Designing an antibody Fv against an Escherichia coli sensor protein

How does an antibody cover a surface that is both greasy and charged? On the target, a sensor protein from Escherichia coli, the site is largely helical, with leucines and methionines lying beside arginines and glutamates.

Target sequence: MLRQLSYSASHDALTHLANRASFEKQLRILLQTVNSTHQRHALVFIDLDRFKAVNDSAGHAAGDALLRELASLMLSMLRSSDVLARLGGDEFGLLLPDCNVESARFIATRIIQCRE

Starting Fv: VH: QVQLVQSGAEVKKPGSSVKVSCKASGYTFEVYAMNWVRQAPGQGLEWMGRVFLALGMLDYAEKFKKRVTITADKSTSTAYMELSSLRSEDTAVYYCARLSYDEDSGPYWGQGTLVTVSS VL: EIVLTQSPDFQSVTPKEKVTITCSANSAFRFVYWYQQKPDQSPKLWVHGTSNLESGVPSRFSGSGSGTDFTLTINSLEAEDAATYYCHHVYFGDSTFGGGTKVEIK

Structure prediction before any mutation:
Amino acid sequence: MLRQLSYSASHDALTHLANRASFEKQLRILLQTVNSTHQRHALVFIDLDRFKAVNDSAGHAAGDALLRELASLMLSMLRSSDVLARLGGDEFGLLLPDCNVESARFIATRIIQCRE
Amino acid sequence: QVQLVQSGAEVKKPGSSVKVSCKASGYTFEVYAMNWVRQAPGQGLEWMGRVFLALGMLDYAEKFKKRVTITADKSTSTAYMELSSLRSEDTAVYYCARLSYDEDSGPYWGQGTLVTVSS
Amino acid sequence: EIVLTQSPDFQSVTPKEKVTITCSANSAFRFVYWYQQKPDQSPKLWVHGTSNLESGVPSRFSGSGSGTDFTLTINSLEAEDAATYYCHHVYFGDSTFGGGTKVEIK
Repeated sequence: MLRQLSYSASHDALTHLANRASFEKQLRILLQTVNSTHQRHALVFIDLDRFKAVNDSAGHAAGDALLRELASLMLSMLRSSDVLARLGGDEFGLLLPDCNVESARFIATRIIQCRE
Repeated sequence: QVQLVQSGAEVKKPGSSVKVSCKASGYTFEVYAMNWVRQAPGQGLEWMGRVFLALGMLDYAEKFKKRVTITADKSTSTAYMELSSLRSEDTAVYYCARLSYDEDSGPYWGQGTLVTVSS
Repeated sequence: EIVLTQSPDFQSVTPKEKVTITCSANSAFRFVYWYQQKPDQSPKLWVHGTSNLESGVPSRFSGSGSGTDFTLTINSLEAEDAATYYCHHVYFGDSTFGGGTKVEIK
């Protein structure tokens, strides 16, 4: 029970990704390393344009399935050190430690291209 | 219950095209990707591509990219794979599959469609 | 392009002995998936998320690995385990199967 409550405080119930609180905590920790290590990190925010339309046309169960499928697909592209979080509704956040601009742009472009 | 039912076996001549259908039932078609995988006799599995309507996603394996067209019709819950410029090495069983690995989301495979390419 | 290389292509193994199958990738993955396929049957998911056995899969199977290298192990081979095993990945813009490992009873 205590492990379940701790898990729920840090993870999204639907997708099992990190939740907003965990994402913000990991971001804060990561920002401390920028000041001391001079490493470059990337932060990506992702919004689903068609999510409301799916809910409206196919119902909330279908919208939930879409969020779970997208979460699974996005995780498959990531290193174990990367953080993917559901920030709420149809919004996702991605932290990419030690990641240059070109690598971050590539990942973001792939995600945007798949959403089309 | 989730079912994927494919069109029947086909015999084709080299240089022609084949279009295999996959009718899905038991779930909301557009919110899961539909994948196409083939297997030549005595050979391994080859992923060909996928379509994911709700995300507007359409991906092709590099090997097939110039010859394969994958489409889907939400209103009939049916996916299609068309392979053009057929050669004898395209003789294979073609599967549609919902290859989701999220909990309780699959995978589900169609029964397979044998396509034989011969003169 | 992601390439999954399985090794070995073929194993003939005495019953009750250990079978080890490897899957090496040209890029790092978070997860791989293992399928079992018997002749004239559709592939069956056997291990998901690298190490999680599917329902009904005997405990003699285990999966492990990370990064570019993953392993499927059968600790004590049984006759019904004779099959071809494939590793698989799924992610944005690409998905592929390994070449397969055929396991036979000696």

All structures and binding effects here are predictions rather than measurements, and may be mistaken. Numbering runs sequentially along each chain, without an antibody scheme. Each variant is compared with its parent, the best design so far.

1. Problem: What does light-chain Arg30Gly/Phe92Lys, in CDR-L1 and CDR-L3, do to the starting design? Solution: Predicted affinity falls sharply. In the parent, light-chain Arg30 touches target Leu75 and hydrogen-bonds to the target's Arg79 backbone, while light-chain Phe92 nestles among target Leu70, Leu73, Met74, Met77, Ile111 and Cys114. The variant has no reliable pose, but losing the arginine or bringing charge into that nonpolar patch could each be costly.

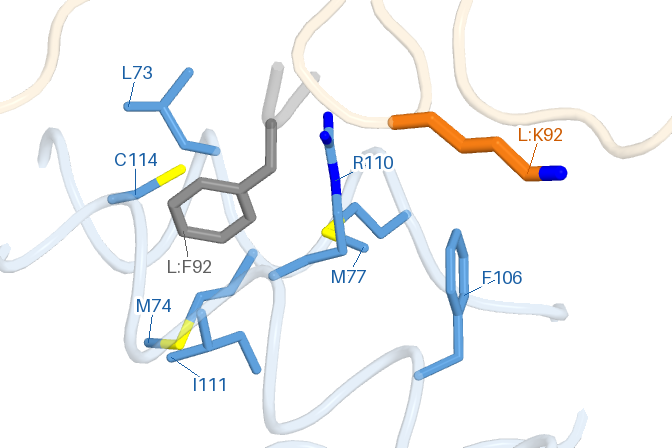
Light-chain Phe92Lys is overlaid on the parent's pose, old side chain gray and new orange, with target residues including Leu73, Met77 and Ile111 in blue. In every panel, a dashed line is a polar contact in that particular model; the discussion ignores those that don't recur across predictions.

2. Problem: How do two leucines fare, heavy-chain Thr28Leu in CDR-H1 and light-chain Arg30Leu? Solution: The variant ranks far worse. Heavy-chain Thr28 rests on target Ala62 in the parent. Leucine cannot reproduce the side-chain hydrogen bonding of light-chain Arg30, a possible cause, though the new binding geometry is uncertain.

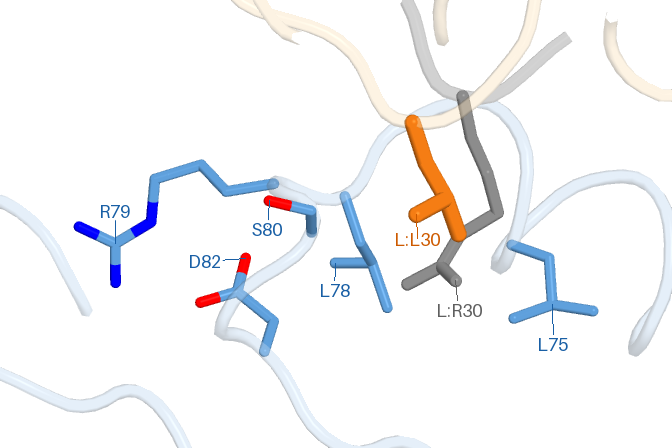
Light-chain Arg30Leu is shown with target Leu75, Arg79 and Asp82.

3. Problem: What follows from heavy-chain Gly56Asn, in CDR-H2, with light-chain Tyr91Phe? Solution: Predicted affinity rises, and this becomes the parent. Where glycine only grazes target Glu116, asparagine lies against it and hydrogen-bonds to its backbone. Light-chain residue 91 sheds its hydroxyl and still touches target Met77. The added bond is a plausible cause, but neither substitution is tested alone.

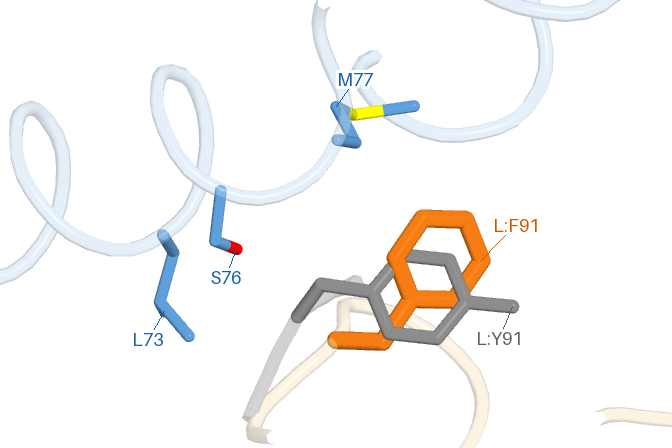
Light-chain Tyr91Phe is shown with target Leu73, Ser76 and Met77.

4. Problem: Where does heavy-chain Asn56Ile/Ser100Glu, in CDR-H2 and CDR-H3, rank? Solution: Far worse than the parent, with no dependable pose. Isoleucine lacks the amide that bonds to target Glu116. Heavy-chain Ser100 hydrogen-bonds to target Glu69 in the parent, so glutamate there may set like charges side by side.

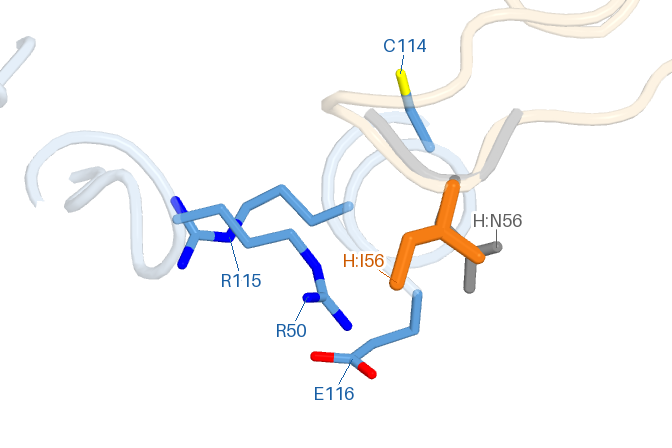
Heavy-chain Asn56Ile appears with target Cys114, Arg115 and Glu116.

5. Problem: And heavy-chain Val31Leu/Ser100Arg? Solution: By the model, binding is much less likely. Heavy-chain Val31 in CDR-H1 fits against target Ala62 and Leu66 in the parent. Arginine could in principle pair with target Glu69, but either larger side chain may crowd the helix. Without a trustworthy pose, this remains conjecture.

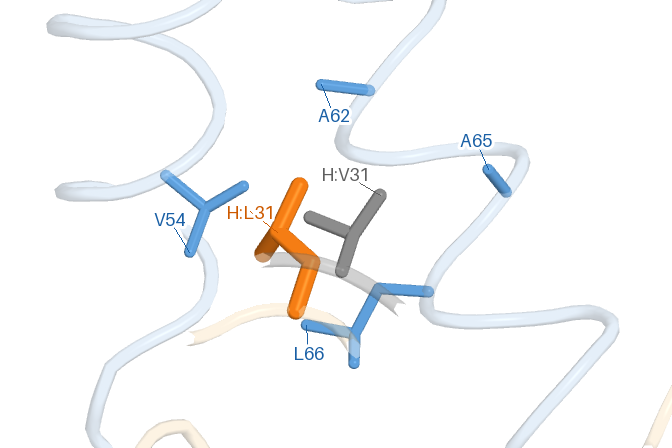
Heavy-chain Val31Leu appears with target Ala62, Ala65 and Leu66.

6. Problem: What happens with light-chain Arg30Phe/Phe92Trp? Solution: Predicted affinity falls steeply, and the complex cannot be placed confidently. Phenylalanine cannot supply the bonds that light-chain Arg30 now makes to the backbone of target Arg79 and Asp82. Tryptophan may also be too bulky for the patch around target Met74 and Ile111.

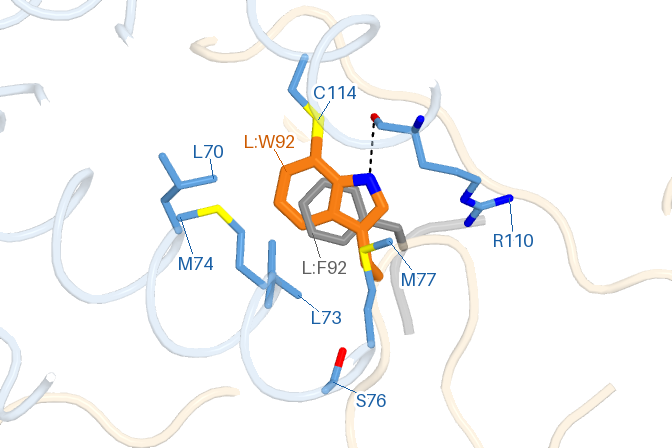
Light-chain Phe92Trp is drawn with target Leu73, Met74 and Met77.

7. Problem: How does heavy-chain Glu30Met/Val31Thr, in CDR-H1, compare? Solution: It ranks much worse and yields no reliable structure. The parent's heavy-chain Glu30 only brushes target Ala58. Threonine resembles valine in shape but would bring a hydroxyl toward nonpolar target Ala62 and Leu66, which may account for part of the loss.

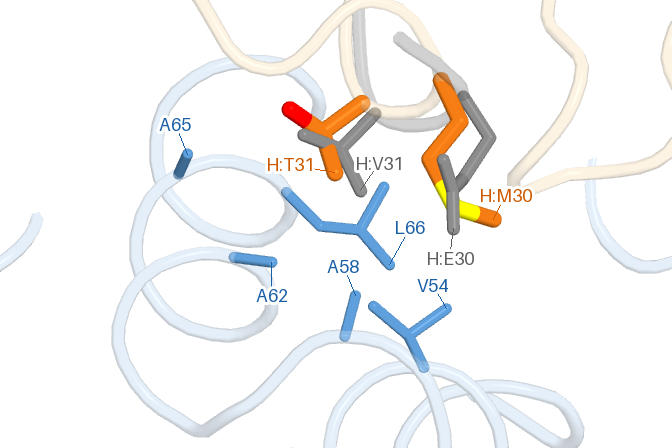
Heavy-chain Glu30Met/Val31Thr is drawn with target Ala58, Ala62 and Leu66.

8. Problem: What comes of heavy-chain Asn56Gly with light-chain Phe92Tyr? Solution: Predicted affinity falls. Tyrosine holds none of phenylalanine's contacts, perhaps because its hydroxyl is costly to bury, and light-chain Val90 and Phe91 release target Ser76 and Met77. The bond to target Glu116 goes too. Heavy-chain Gly56 gains a backbone bond to target Cys114, and heavy-chain Asp59 a salt bridge to target Arg110, apparently without making up the loss.

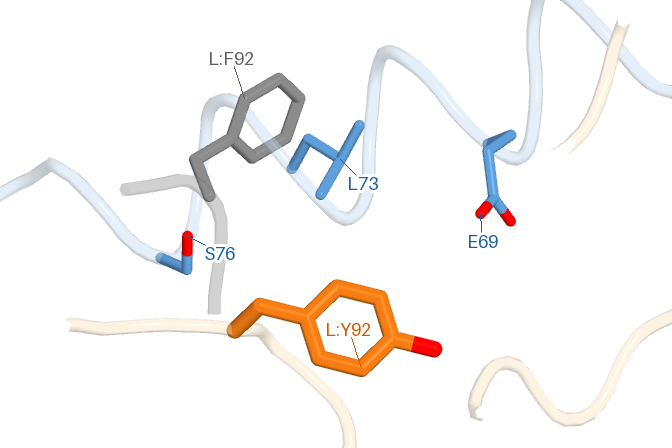
Light-chain Phe92Tyr is shown with target Glu69, Leu73 and Ser76, the parent overlaid on the new pose.

9. Problem: What is the effect of heavy-chain Leu53Ala/Leu55Gln, in CDR-H2? Solution: The model finds binding far less likely. In the parent, heavy-chain Leu53 hardly reaches target Arg50, whereas heavy-chain Leu55 lies on target Leu66 and Leu70. Polar glutamine probably suits those leucines poorly, though there is no credible pose to check.

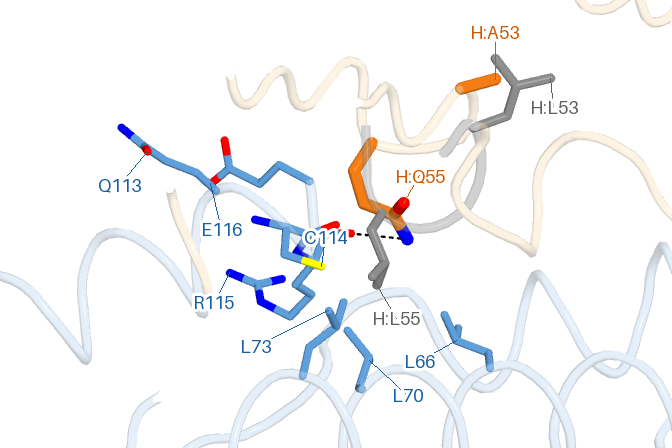
Heavy-chain Leu53Ala/Leu55Gln appears with target Leu66, Leu70 and Arg115.

10. Problem: How does heavy-chain Asn56Gly fare alongside light-chain Phe91Leu? Solution: The pair ranks worse. Leucine preserves the contact with target Met77, but glycine loses the bond to target Glu116 and only skims it and Cys114. That is the clearer structural change, although the missing ring may also matter.

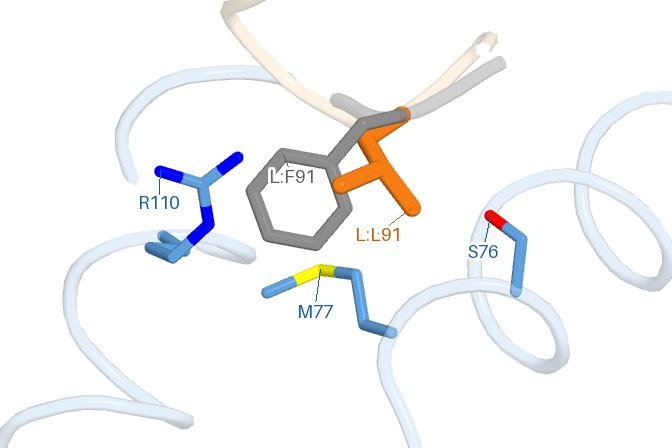
Light-chain Phe91Leu appears with target Ser76, Met77 and Arg110.

11. Problem: What about heavy-chain Ser100His with light-chain Phe29Gly, in CDR-L1? Solution: Binding is less likely, by the model. Histidine keeps the hydrogen bond to target Glu69 and presses against it, but heavy-chain Leu55 loses target Leu70. Light-chain residue 29 stays marginal, near target Ser76. The histidine may shift the fit, or the glycine may loosen its loop.

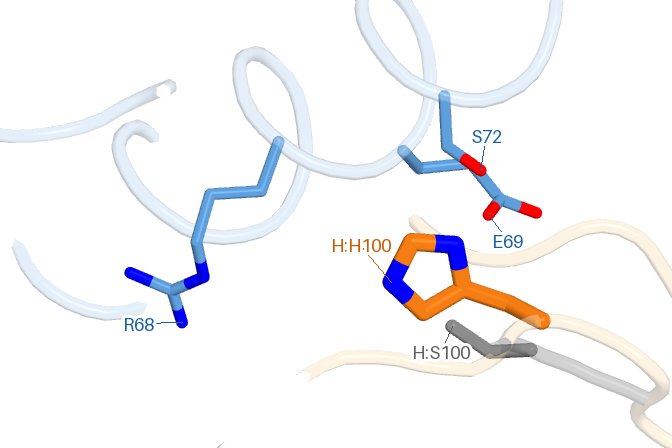
Heavy-chain Ser100His is drawn with target Arg68, Glu69 and Ser72.

12. Problem: Which way does predicted affinity move with heavy-chain Ala54Gly and light-chain Phe92His? Solution: It falls. The more polar histidine leaves the hydrophobic patch and merely grazes target Ser76, while light-chain Phe91 moves from target Met77 to Glu69. Heavy-chain residue 54 trades contact with target Leu66 for a backbone bond to target Arg50. New heavy-chain contacts with target Arg68 and Glu69 seem not to repay the lost nonpolar burial.

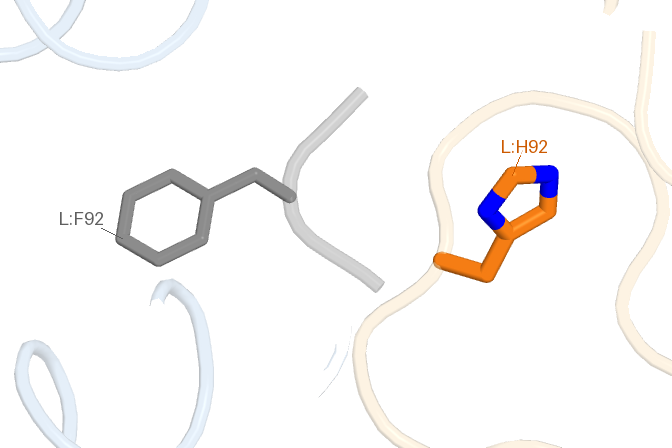
Light-chain Phe92His is shown with the parent overlaid on the new pose and no target residue near enough to draw.

13. Problem: Where does heavy-chain Phe52Ser/Leu53Ile, in CDR-H2, land? Solution: It ranks worse. The ring of heavy-chain Phe52 spans target Leu66, Glu69 and Leu73, whereas the small serine makes no lasting contact. This loss probably outweighs a backbone bond from heavy-chain Ile53 to target Arg50 and a new contact between heavy-chain Val31 and target Ala65.

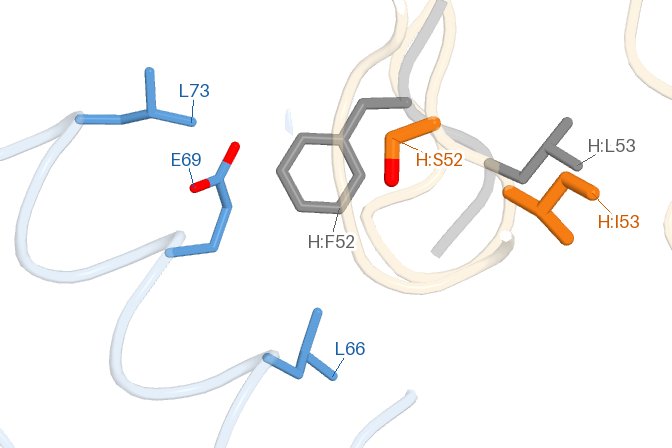
Heavy-chain Phe52Ser/Leu53Ile is shown with target Leu66, Glu69 and Leu73.

14. Problem: What if heavy-chain Asn56Gly comes with light-chain Phe29Val? Solution: Predicted affinity falls. Valine gives up only a faint touch on target Ser76, while glycine again forfeits the bond to target Glu116. Every variant restoring this glycine ranks worse, which suggests that the asparagine contributes.

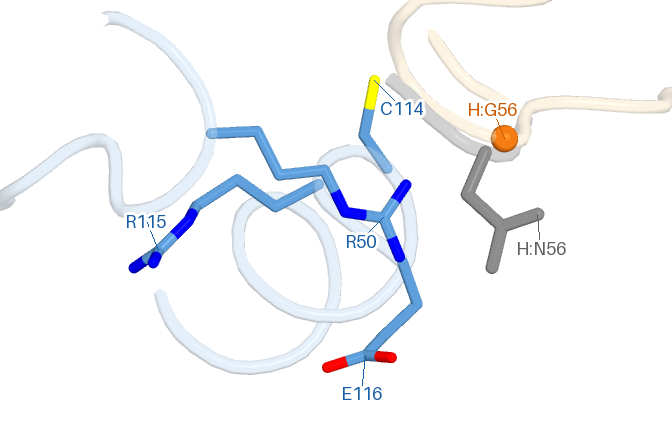
Heavy-chain Asn56Gly appears with target Arg50, Cys114 and Glu116.

15. Problem: What does heavy-chain Tyr101Ile/Asp102Ser do in CDR-H3? Solution: It ranks better and becomes the parent. Tyrosine has no stable contact, but isoleucine settles against target Ser72 and Leu73. Heavy-chain residue 102 gives up its salt bridge to target Arg68 and hydrogen-bonds to target Glu69 in place of heavy-chain Ser100, while heavy-chain Asp104 takes over the bridge. The gain may come from added packing, the rearranged polar contacts, or both.

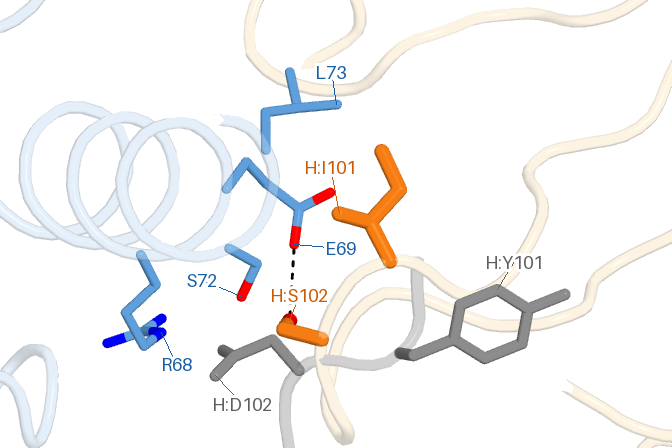
Heavy-chain Tyr101Ile/Asp102Ser is drawn with target Arg68, Glu69, Ser72 and Leu73.

16. Problem: How does heavy-chain Asp104Gly with light-chain Phe29Val compare? Solution: Predicted affinity rises, and both substitutions are kept. Neither new residue holds a target contact, and the salt bridge to target Arg68 disappears. However, heavy-chain Ser102 now leans on target Arg68 and adds a backbone bond to target Glu69, and light-chain Arg30 reaches target Ser76. Glycine may let CDR-H3 settle closer, but the two effects cannot be separated.

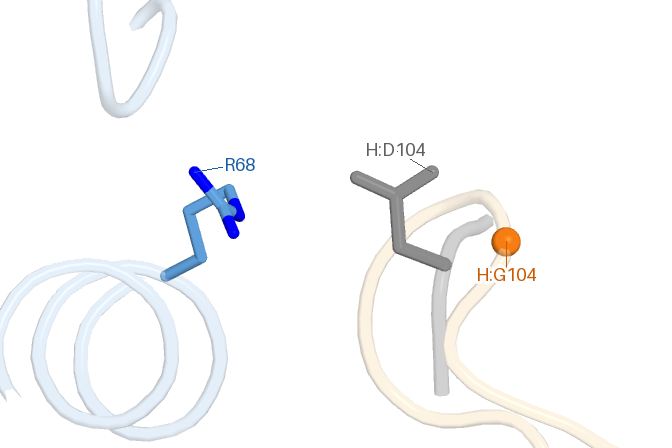
Heavy-chain Asp104Gly is shown with target Arg68.

This last variant is the best overall, carrying heavy-chain Gly56Asn/Tyr101Ile/Asp102Ser/Asp104Gly and light-chain Phe29Val/Tyr91Phe. It ranks far better than the start, and its interface is predicted with moderate confidence.

Final Fv: VH: QVQLVQSGAEVKKPGSSVKVSCKASGYTFEVYAMNWVRQAPGQGLEWMGRVFLALNMLDYAEKFKKRVTITADKSTSTAYMELSSLRSEDTAVYYCARLSISEGSGPYWGQGTLVTVSS VL: EIVLTQSPDFQSVTPKEKVTITCSANSAVRFVYWYQQKPDQSPKLWVHGTSNLESGVPSRFSGSGSGTDFTLTINSLEAEDAATYYCHHVFFGDSTFGGGTKVEIK

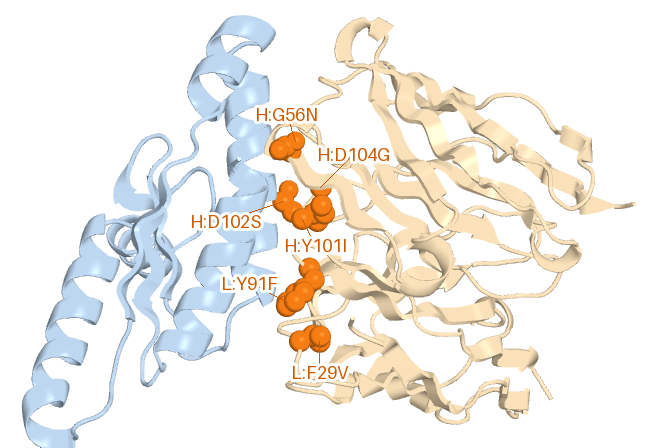
The final complex shows the target in pale blue and the binder in pale orange, with side chains that differ from the start as orange spheres.

What, then, does this target want? Because substitutions come in pairs, the lesson for each position is an inference. The predictions favor a nonpolar core: light-chain Phe92 in the patch around target Met74, Met77 and Ile111, and heavy-chain Val31, Phe52, Leu55 and Ile101 along the target helix from Ala62 to Leu73. Around that core they favor hydrogen-bond donors: light-chain Arg30 for the target backbone near Arg79, and a small serine at heavy-chain 102 for target Glu69. They also favor heavy-chain Asn56 against target Glu116, although the final model retains only its packing.

A salt bridge to target Arg68 appears dispensable. The predictions argue against more polar or bulkier replacements for light-chain Phe92, polar residues in the heavy-chain core, larger side chains at heavy-chain 100, and the loss of light-chain Arg30.